A lysine stood out on the helical face of the target, a bacterial DUF1902 domain-containing protein. The starting nanobody reached it with all three CDRs, packing against its side chain and pairing its charge with a glutamate. Beyond it ran a strip of valine and leucine side chains, bordered by a loop with exposed backbone.

The target sequence was: MAYTVQATWDEEAKVWVAESEDVPGLATEAESPEALLNKLRVLVPELLELNGCLPSNEKSVEVVIRYQREERATVPLAA

The starting nanobody was: EVKLVESGGGLVQPGGSLRLSCAASGFTGRIMLMAWYRQTPGKQRDLVADIYINGETYYGDSVKGRFTISRDNTKNTVYLQMNSLKPEDTAVYYCTAEYVQGRGSPRVKESWGQGTQVTVSS

Predicted complex (target, then binder):
Amino acid sequence: MAYTVQATWDEEAKVWVAESEDVPGLATEAESPEALLNKLRVLVPELLELNGCLPSNEKSVEVVIRYQREERATVPLAA
Amino acid sequence: EVKLVESGGGLVQPGGSLRLSCAASGFTGRIMLMAWYRQTPGKQRDLVADIYINGETYYGDSVKGRFTISRDNTKNTVYLQMNSLKPEDTAVYYCTAEYVQGRGSPRVKESWGQGTQVTVSS
């Protein structure tokens, strides 16, 4: 079973803001994808346990992190 | 809510050492991680180090090999040992904690301390 986490780049704060419909109560932020994953490794199991959502007889869960960042640029056209 | 009190900041010469402490109190849940951030005027906060409930640690690139984060679980206190200090380390250092709280609807909460000044100058 895979748990999806949405990570949206906050341009003002310069962090990835993470939330999830699959992991109730998840709200955190991190400066990089590596730092976010470090947090999720401890936060996801705790939230699933406290909500009574841990999968039975499984030693691990898969977390899928989807990153969203929009950049806008103006490109010149050849004359 | 978790309350954080930092101590140990001050003035030190380049090459010197300082040890910061952060005491956590007011528990209503488990602390999943604690971290140190620092901020210089006009710049964004930088992650210095964090330590997780499972004992794992992470360090910012500019402090690797010089700083060590540790935790005394019996006192809910986190430490930052800062060695080989440089003028670039001058900043306000903030302690943070992320914890899970709430009966029936547990959710992640975050607390910040008021900060402690570290100044490295000759």

Every structure and effect described here came from a computed prediction, not a measurement. Residues are numbered sequentially along each chain, not by an antibody scheme, which makes that target lysine K39.

The first step was M32S in CDR1, where the methionine lay against V42, L43 and E46 of the target helix. The predicted effect on binding was strongly negative, and the starting design stayed in place. Serine reached only V42. Lost cover over the helix may have been costly in this particular nanobody, though the cost could equally have come from placing a hydroxyl beside nonpolar side chains.

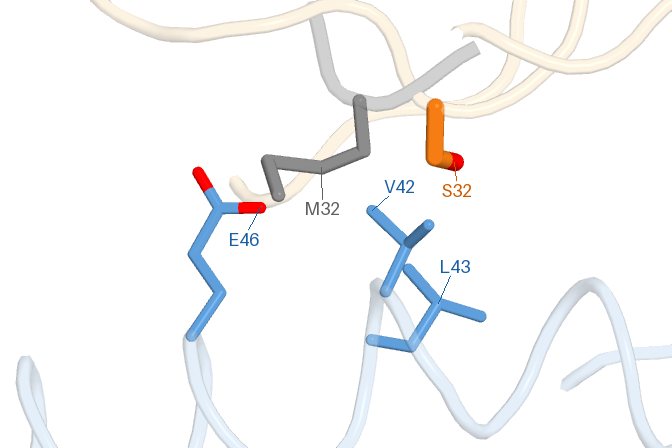
M32S beside target V42, L43 and E46, with the old side chain in gray, the new one in orange and target residues in blue. Dashes in these pictures mark polar contacts in a single prediction; a bond that most other predictions lack is treated as absent in the text.

P106Y changed a CDR3 proline that rested on target L50 and N51. Compared with the starting design, it was predicted to enhance affinity, and it was carried forward. The tyrosine kept both partners, and its backbone made a hydrogen bond to N51. Its broad ring probably made a good cover for L50 at the end of the helix.

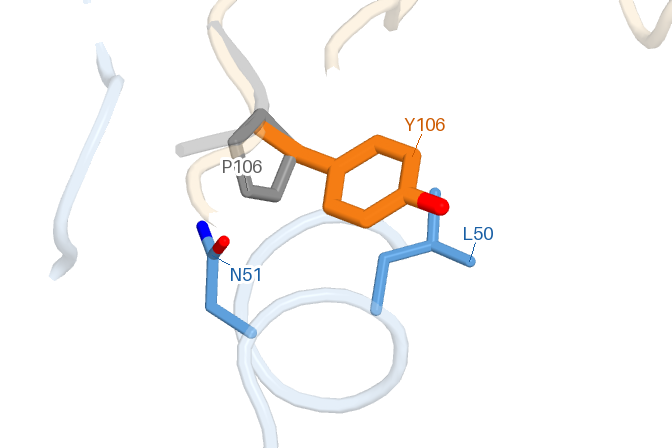
P106Y with target residues L50 and N51.

Y106L then put a branched aliphatic side chain in place of that ring over target L50 and N51. It yielded a much looser predicted binder, so tyrosine stayed. Leucine retained the backbone hydrogen bond and the contact with L50 but no longer packed against N51. Elsewhere, binder M32 came away from target V42, and binder E98 lost its packing on K39. Apparently the hydrogen bond and a greasy side chain were not enough, and shape mattered.

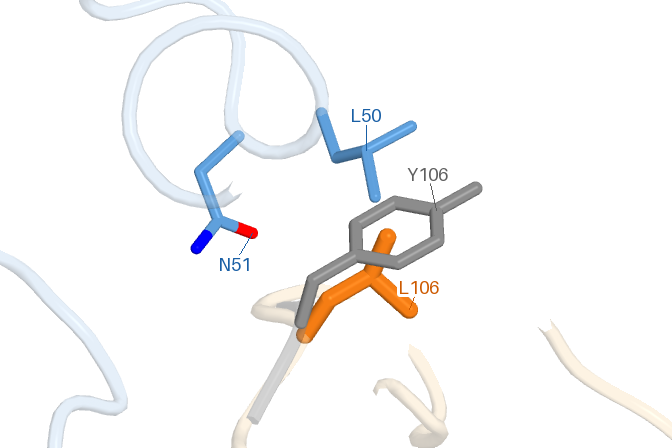
Y106L with target residues L50 and N51.

V108F enlarged a CDR3 valine that was hydrogen-bonded, backbone to backbone, to target G25, with its side chain among A27, L43 and L47. The computed effect on binding was severely negative, and the mutation was dropped. The variant could not be placed reliably on the target, so there were no new contacts to read. My inference was that a phenyl ring was too large for the space between loop and helix.

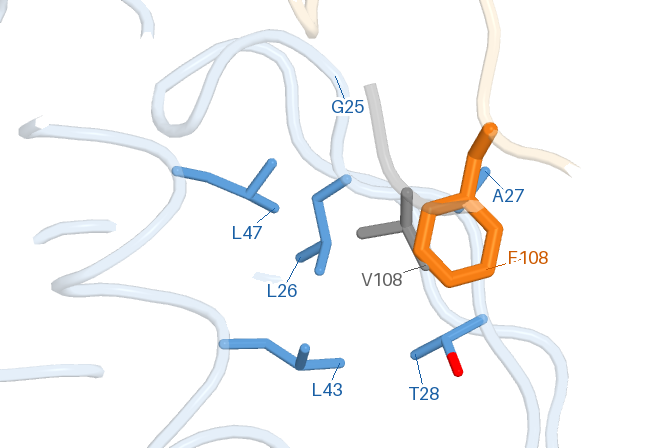
V108F with target residues G25, L26, A27, T28, L43 and L47.

In CDR1, L33I altered a leucine whose only target partner was K39. Against the best design so far, it was predicted to improve affinity, and it joined Y106 in the design. Isoleucine held on to K39 and also reached V42 and L43. The two side chains are isomers, so the gain probably came from geometry: branching at the beta carbon seemed to bring the same bulk closer to the hydrophobic strip.

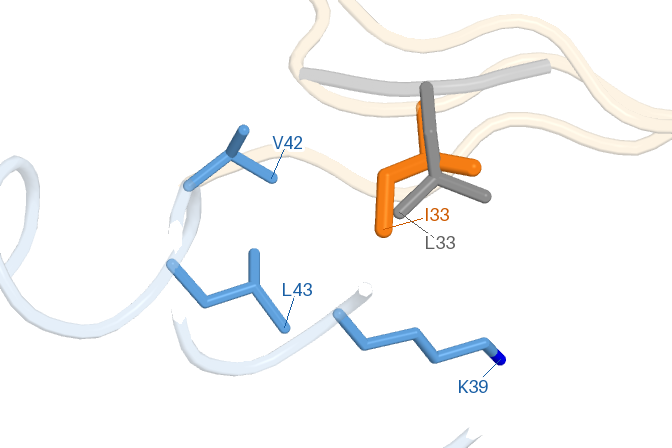
L33I with target residues K39, V42 and L43.

M32G removed the side chain that covered target V42, L43 and E46. The result was a binder predicted to be about equivalent to the best design so far, which kept its methionine. Glycine only grazed V42, and binder I33 lost that contact, while binder Y58 moved from target N38 to S32, E34 and A35. This rearrangement may have compensated. Methionine was evidently dispensable here, but serine had been tried before I33 and Y106 were present, so the two results were not directly comparable.

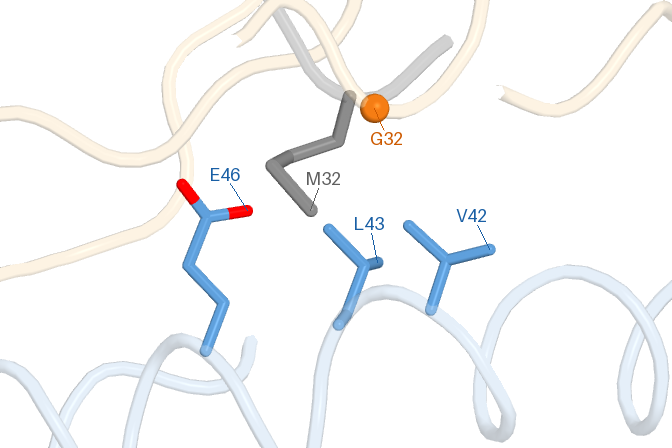
M32G with target residues V42, L43 and E46.

R107S shortened a CDR3 arginine that touched only target G25. Its predicted effect on binding was neutral, and arginine was retained. Serine made the same contact, which suggested that neither the length nor the positive charge of arginine was contributing much.

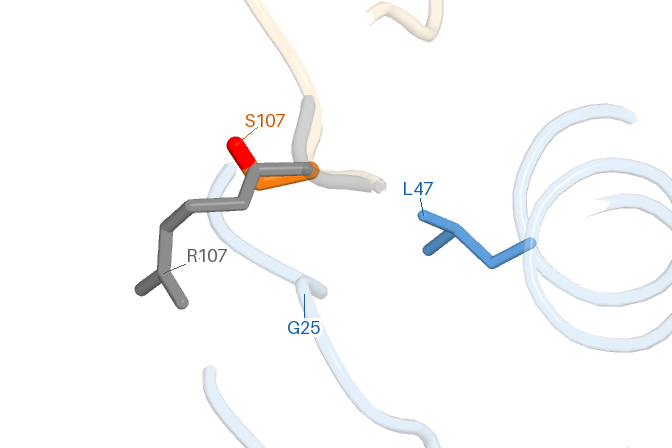
R107S with target residues G25 and L47.

Y106T exchanged the tyrosine on target L50 and N51 for a small, beta-branched residue. Compared with the best design so far, it was predicted to reduce affinity sharply, and it was set aside. Threonine merely brushed G25, L47 and N51, with the L50 packing and the backbone hydrogen bond gone. Binder M32, I33 and I53 all lost contact with target V42 as well, as though a poor fit in CDR3 had unseated the other loops.

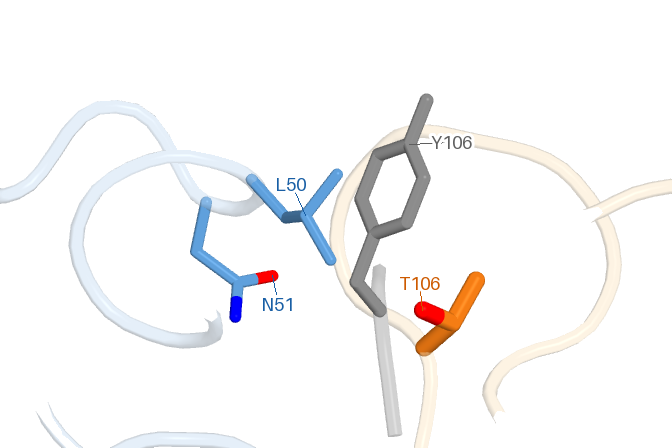
Y106T with target residues L50 and N51.

M32L offered target V42, L43 and E46 a leucine in place of the methionine they had been touching. In the prediction it gave a binder on a par with the best design so far, and it was not adopted. Leucine contacted the same residues, as might be expected of a nonpolar side chain of similar size. Nothing pointed to a need for the sulfur or the flexibility of methionine.

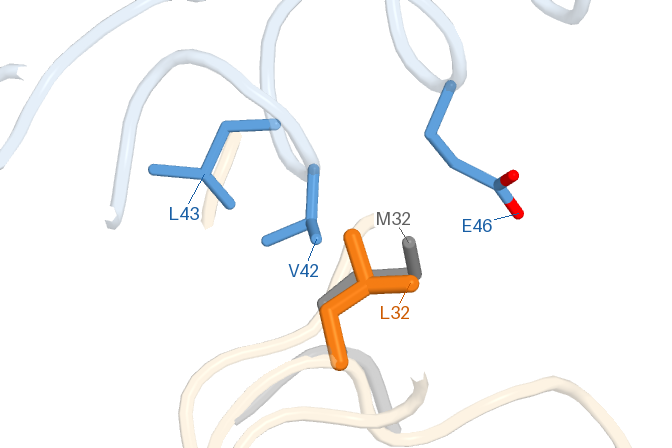
M32L with target residues V42, L43 and E46.

V108Y replaced the valine that paired with the backbone of target G25 and nestled against A27, L43 and L47. The modelled effect on binding was strongly negative, so valine remained. Tyrosine preserved the backbone pairing and even added packing and a hydrogen bond to T28, but it lost L47, and binder I33 lost target L43. As with phenylalanine, the ring was probably too bulky, and a new polar contact did not appear to repay the disturbed hydrophobic packing.

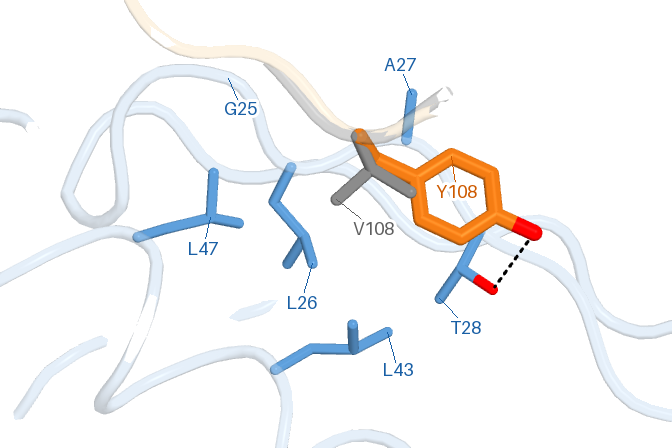
V108Y with target residues G25, L26, A27, T28, L43 and L47.

Y106P put proline back where tyrosine lay on target L50 and N51, now with I33 in the binder. It was predicted to preserve affinity, and the best design so far kept its tyrosine. This time proline made the backbone hydrogen bond to N51 as well as packing on both residues. Binder N54 gained target V42, and binder Y58 traded N38 for S32 and E34. The earlier advantage of tyrosine thus seemed to depend on context, with either ring fitting where leucine and threonine had not.

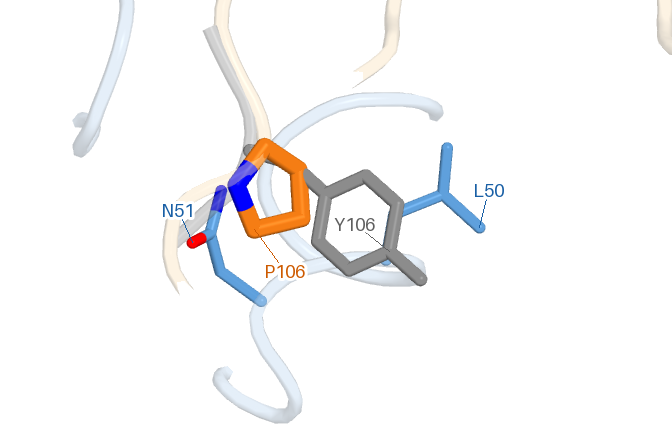
Y106P with target residues L50 and N51.

In CDR2, Y52D substituted aspartate for a tyrosine that lay across target N38, K39 and V42. It yielded a far looser predicted binder and was discarded. No dependable bound arrangement emerged, so contacts could not explain the loss. One possibility was that a short carboxylate, held near V42, would shed water without reaching a positive partner, even with K39 nearby.

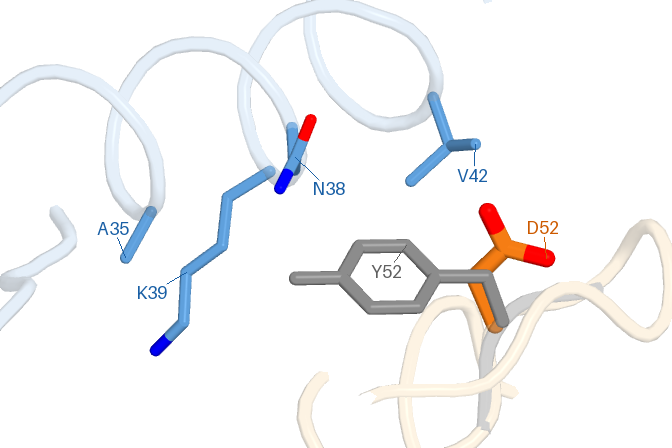
Y52D laid onto the earlier design's pose, with target residues A35, N38, K39 and V42.

R107N placed a neutral amide where the arginine met target G25. The computed effect on binding was negligible, and the design was left as it was. Asparagine touched G25 just as arginine and serine had, so the contact probably owed more to the path of CDR3 than to the side chain.

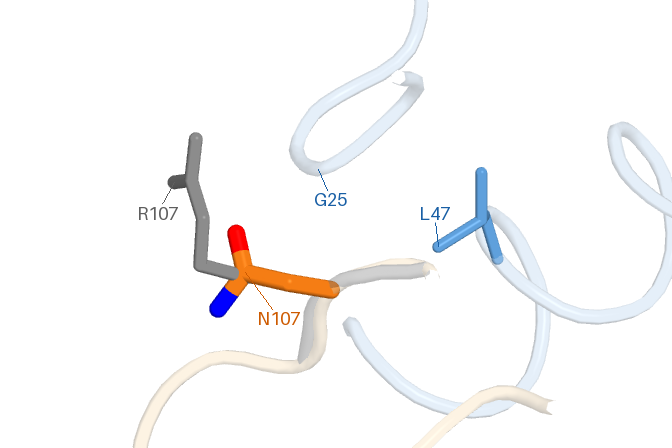
R107N with target residues G25 and L47.

I33W brought an indole to the position where isoleucine contacted target K39, V42 and L43. Relative to the best design so far, it was predicted to reduce affinity, and isoleucine stayed. Tryptophan kept only K39, although binder Y37 in the framework gained a hydrogen bond to target E31. Like leucine, it missed V42 and L43, supporting the idea that reaching the strip counted for more than size.

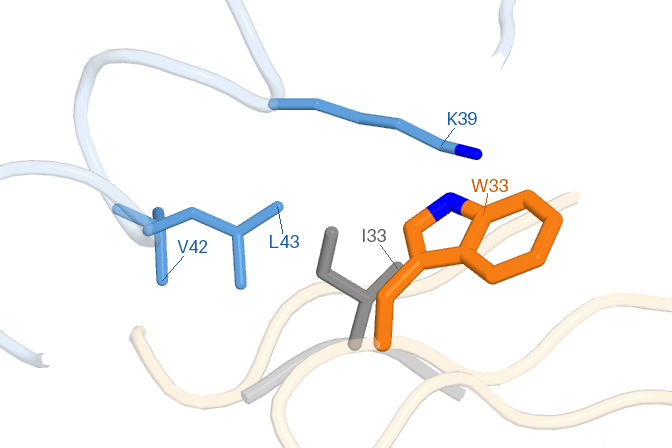
I33W with target residues K39, V42 and L43.

R107V swapped the arginine beside target G25 for a small hydrophobic residue. It produced a binder predicted to match the best design so far, and it was not carried forward. Valine also lay against G25 and found no further partner. Charged, polar and nonpolar side chains had all behaved alike here.

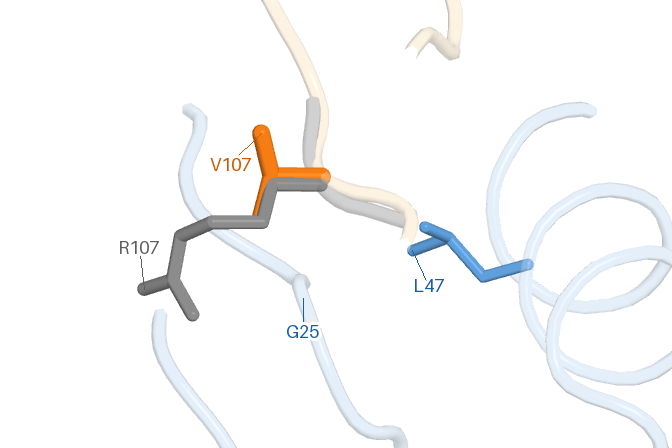
R107V with target residues G25 and L47.

Y52N replaced the tyrosine over target N38, K39 and V42 with asparagine. The predicted effect on binding was positive, and the mutation was kept. Asparagine stayed against V42 and formed a hydrogen bond to the backbone of N38. Its CDR2 neighbors adjusted too: E56 gained a salt bridge with target R41, the T57 backbone bonded to target N38, and Y58 left N38 and packed on target S32. The smaller residue probably let the loop settle against the helix. Its amide can also donate a hydrogen bond to a backbone carbonyl, which the similarly sized aspartate cannot, and that may explain their opposite outcomes.

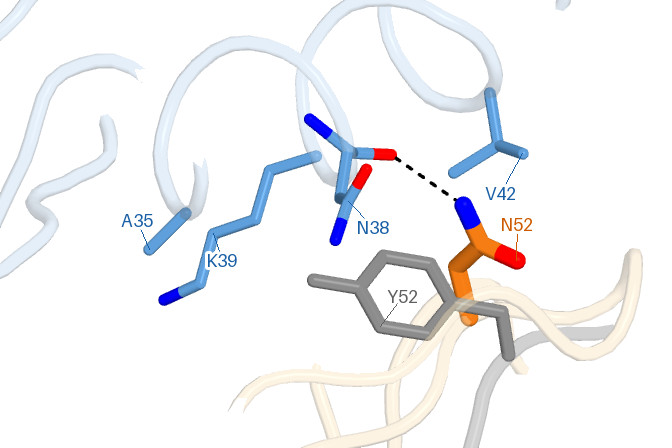
Y52N with target residues A35, N38, K39 and V42.

The best design overall carried L33I, Y52N and P106Y. It had a confidently modelled interface and was predicted to bind far better than the start.

Its sequence was: EVKLVESGGGLVQPGGSLRLSCAASGFTGRIMIMAWYRQTPGKQRDLVADININGETYYGDSVKGRFTISRDNTKNTVYLQMNSLKPEDTAVYYCTAEYVQGRGSYRVKESWGQGTQVTVSS

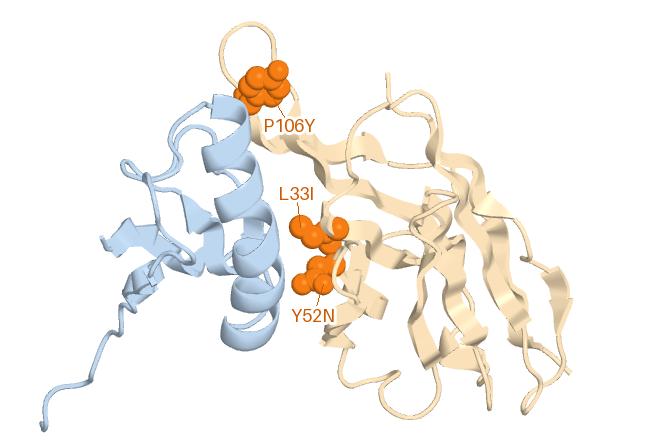
The whole final complex, with the target in pale blue, the binder in pale orange and the side chains changed by L33I, Y52N and P106Y as orange spheres.

Taken together, the predictions favored a binder that fitted closely over the target's V42, L43, L47 and L50, with polar contacts around the rim. On the nanobody, that meant isoleucine at 33 to span target K39, V42 and L43, a compact valine at 108 with its backbone paired to target G25, and a ring at 106 against target L50 and N51, either tyrosine or, alongside I33, proline. At 52 they favored a small, neutral hydrogen-bond donor. Binder E98 on target K39 and T28, V100 on the hydrophobic strip and R30 on target E46 were present in both the starting and best designs, but were never varied.

Binder position 107 accepted everything tried, and 32 accepted leucine or glycine in a later design, although serine had fared badly in the starting one. What the predictions argued against was aromatic bulk at 108, tryptophan at 33, leucine or threonine at 106, and aspartate at 52.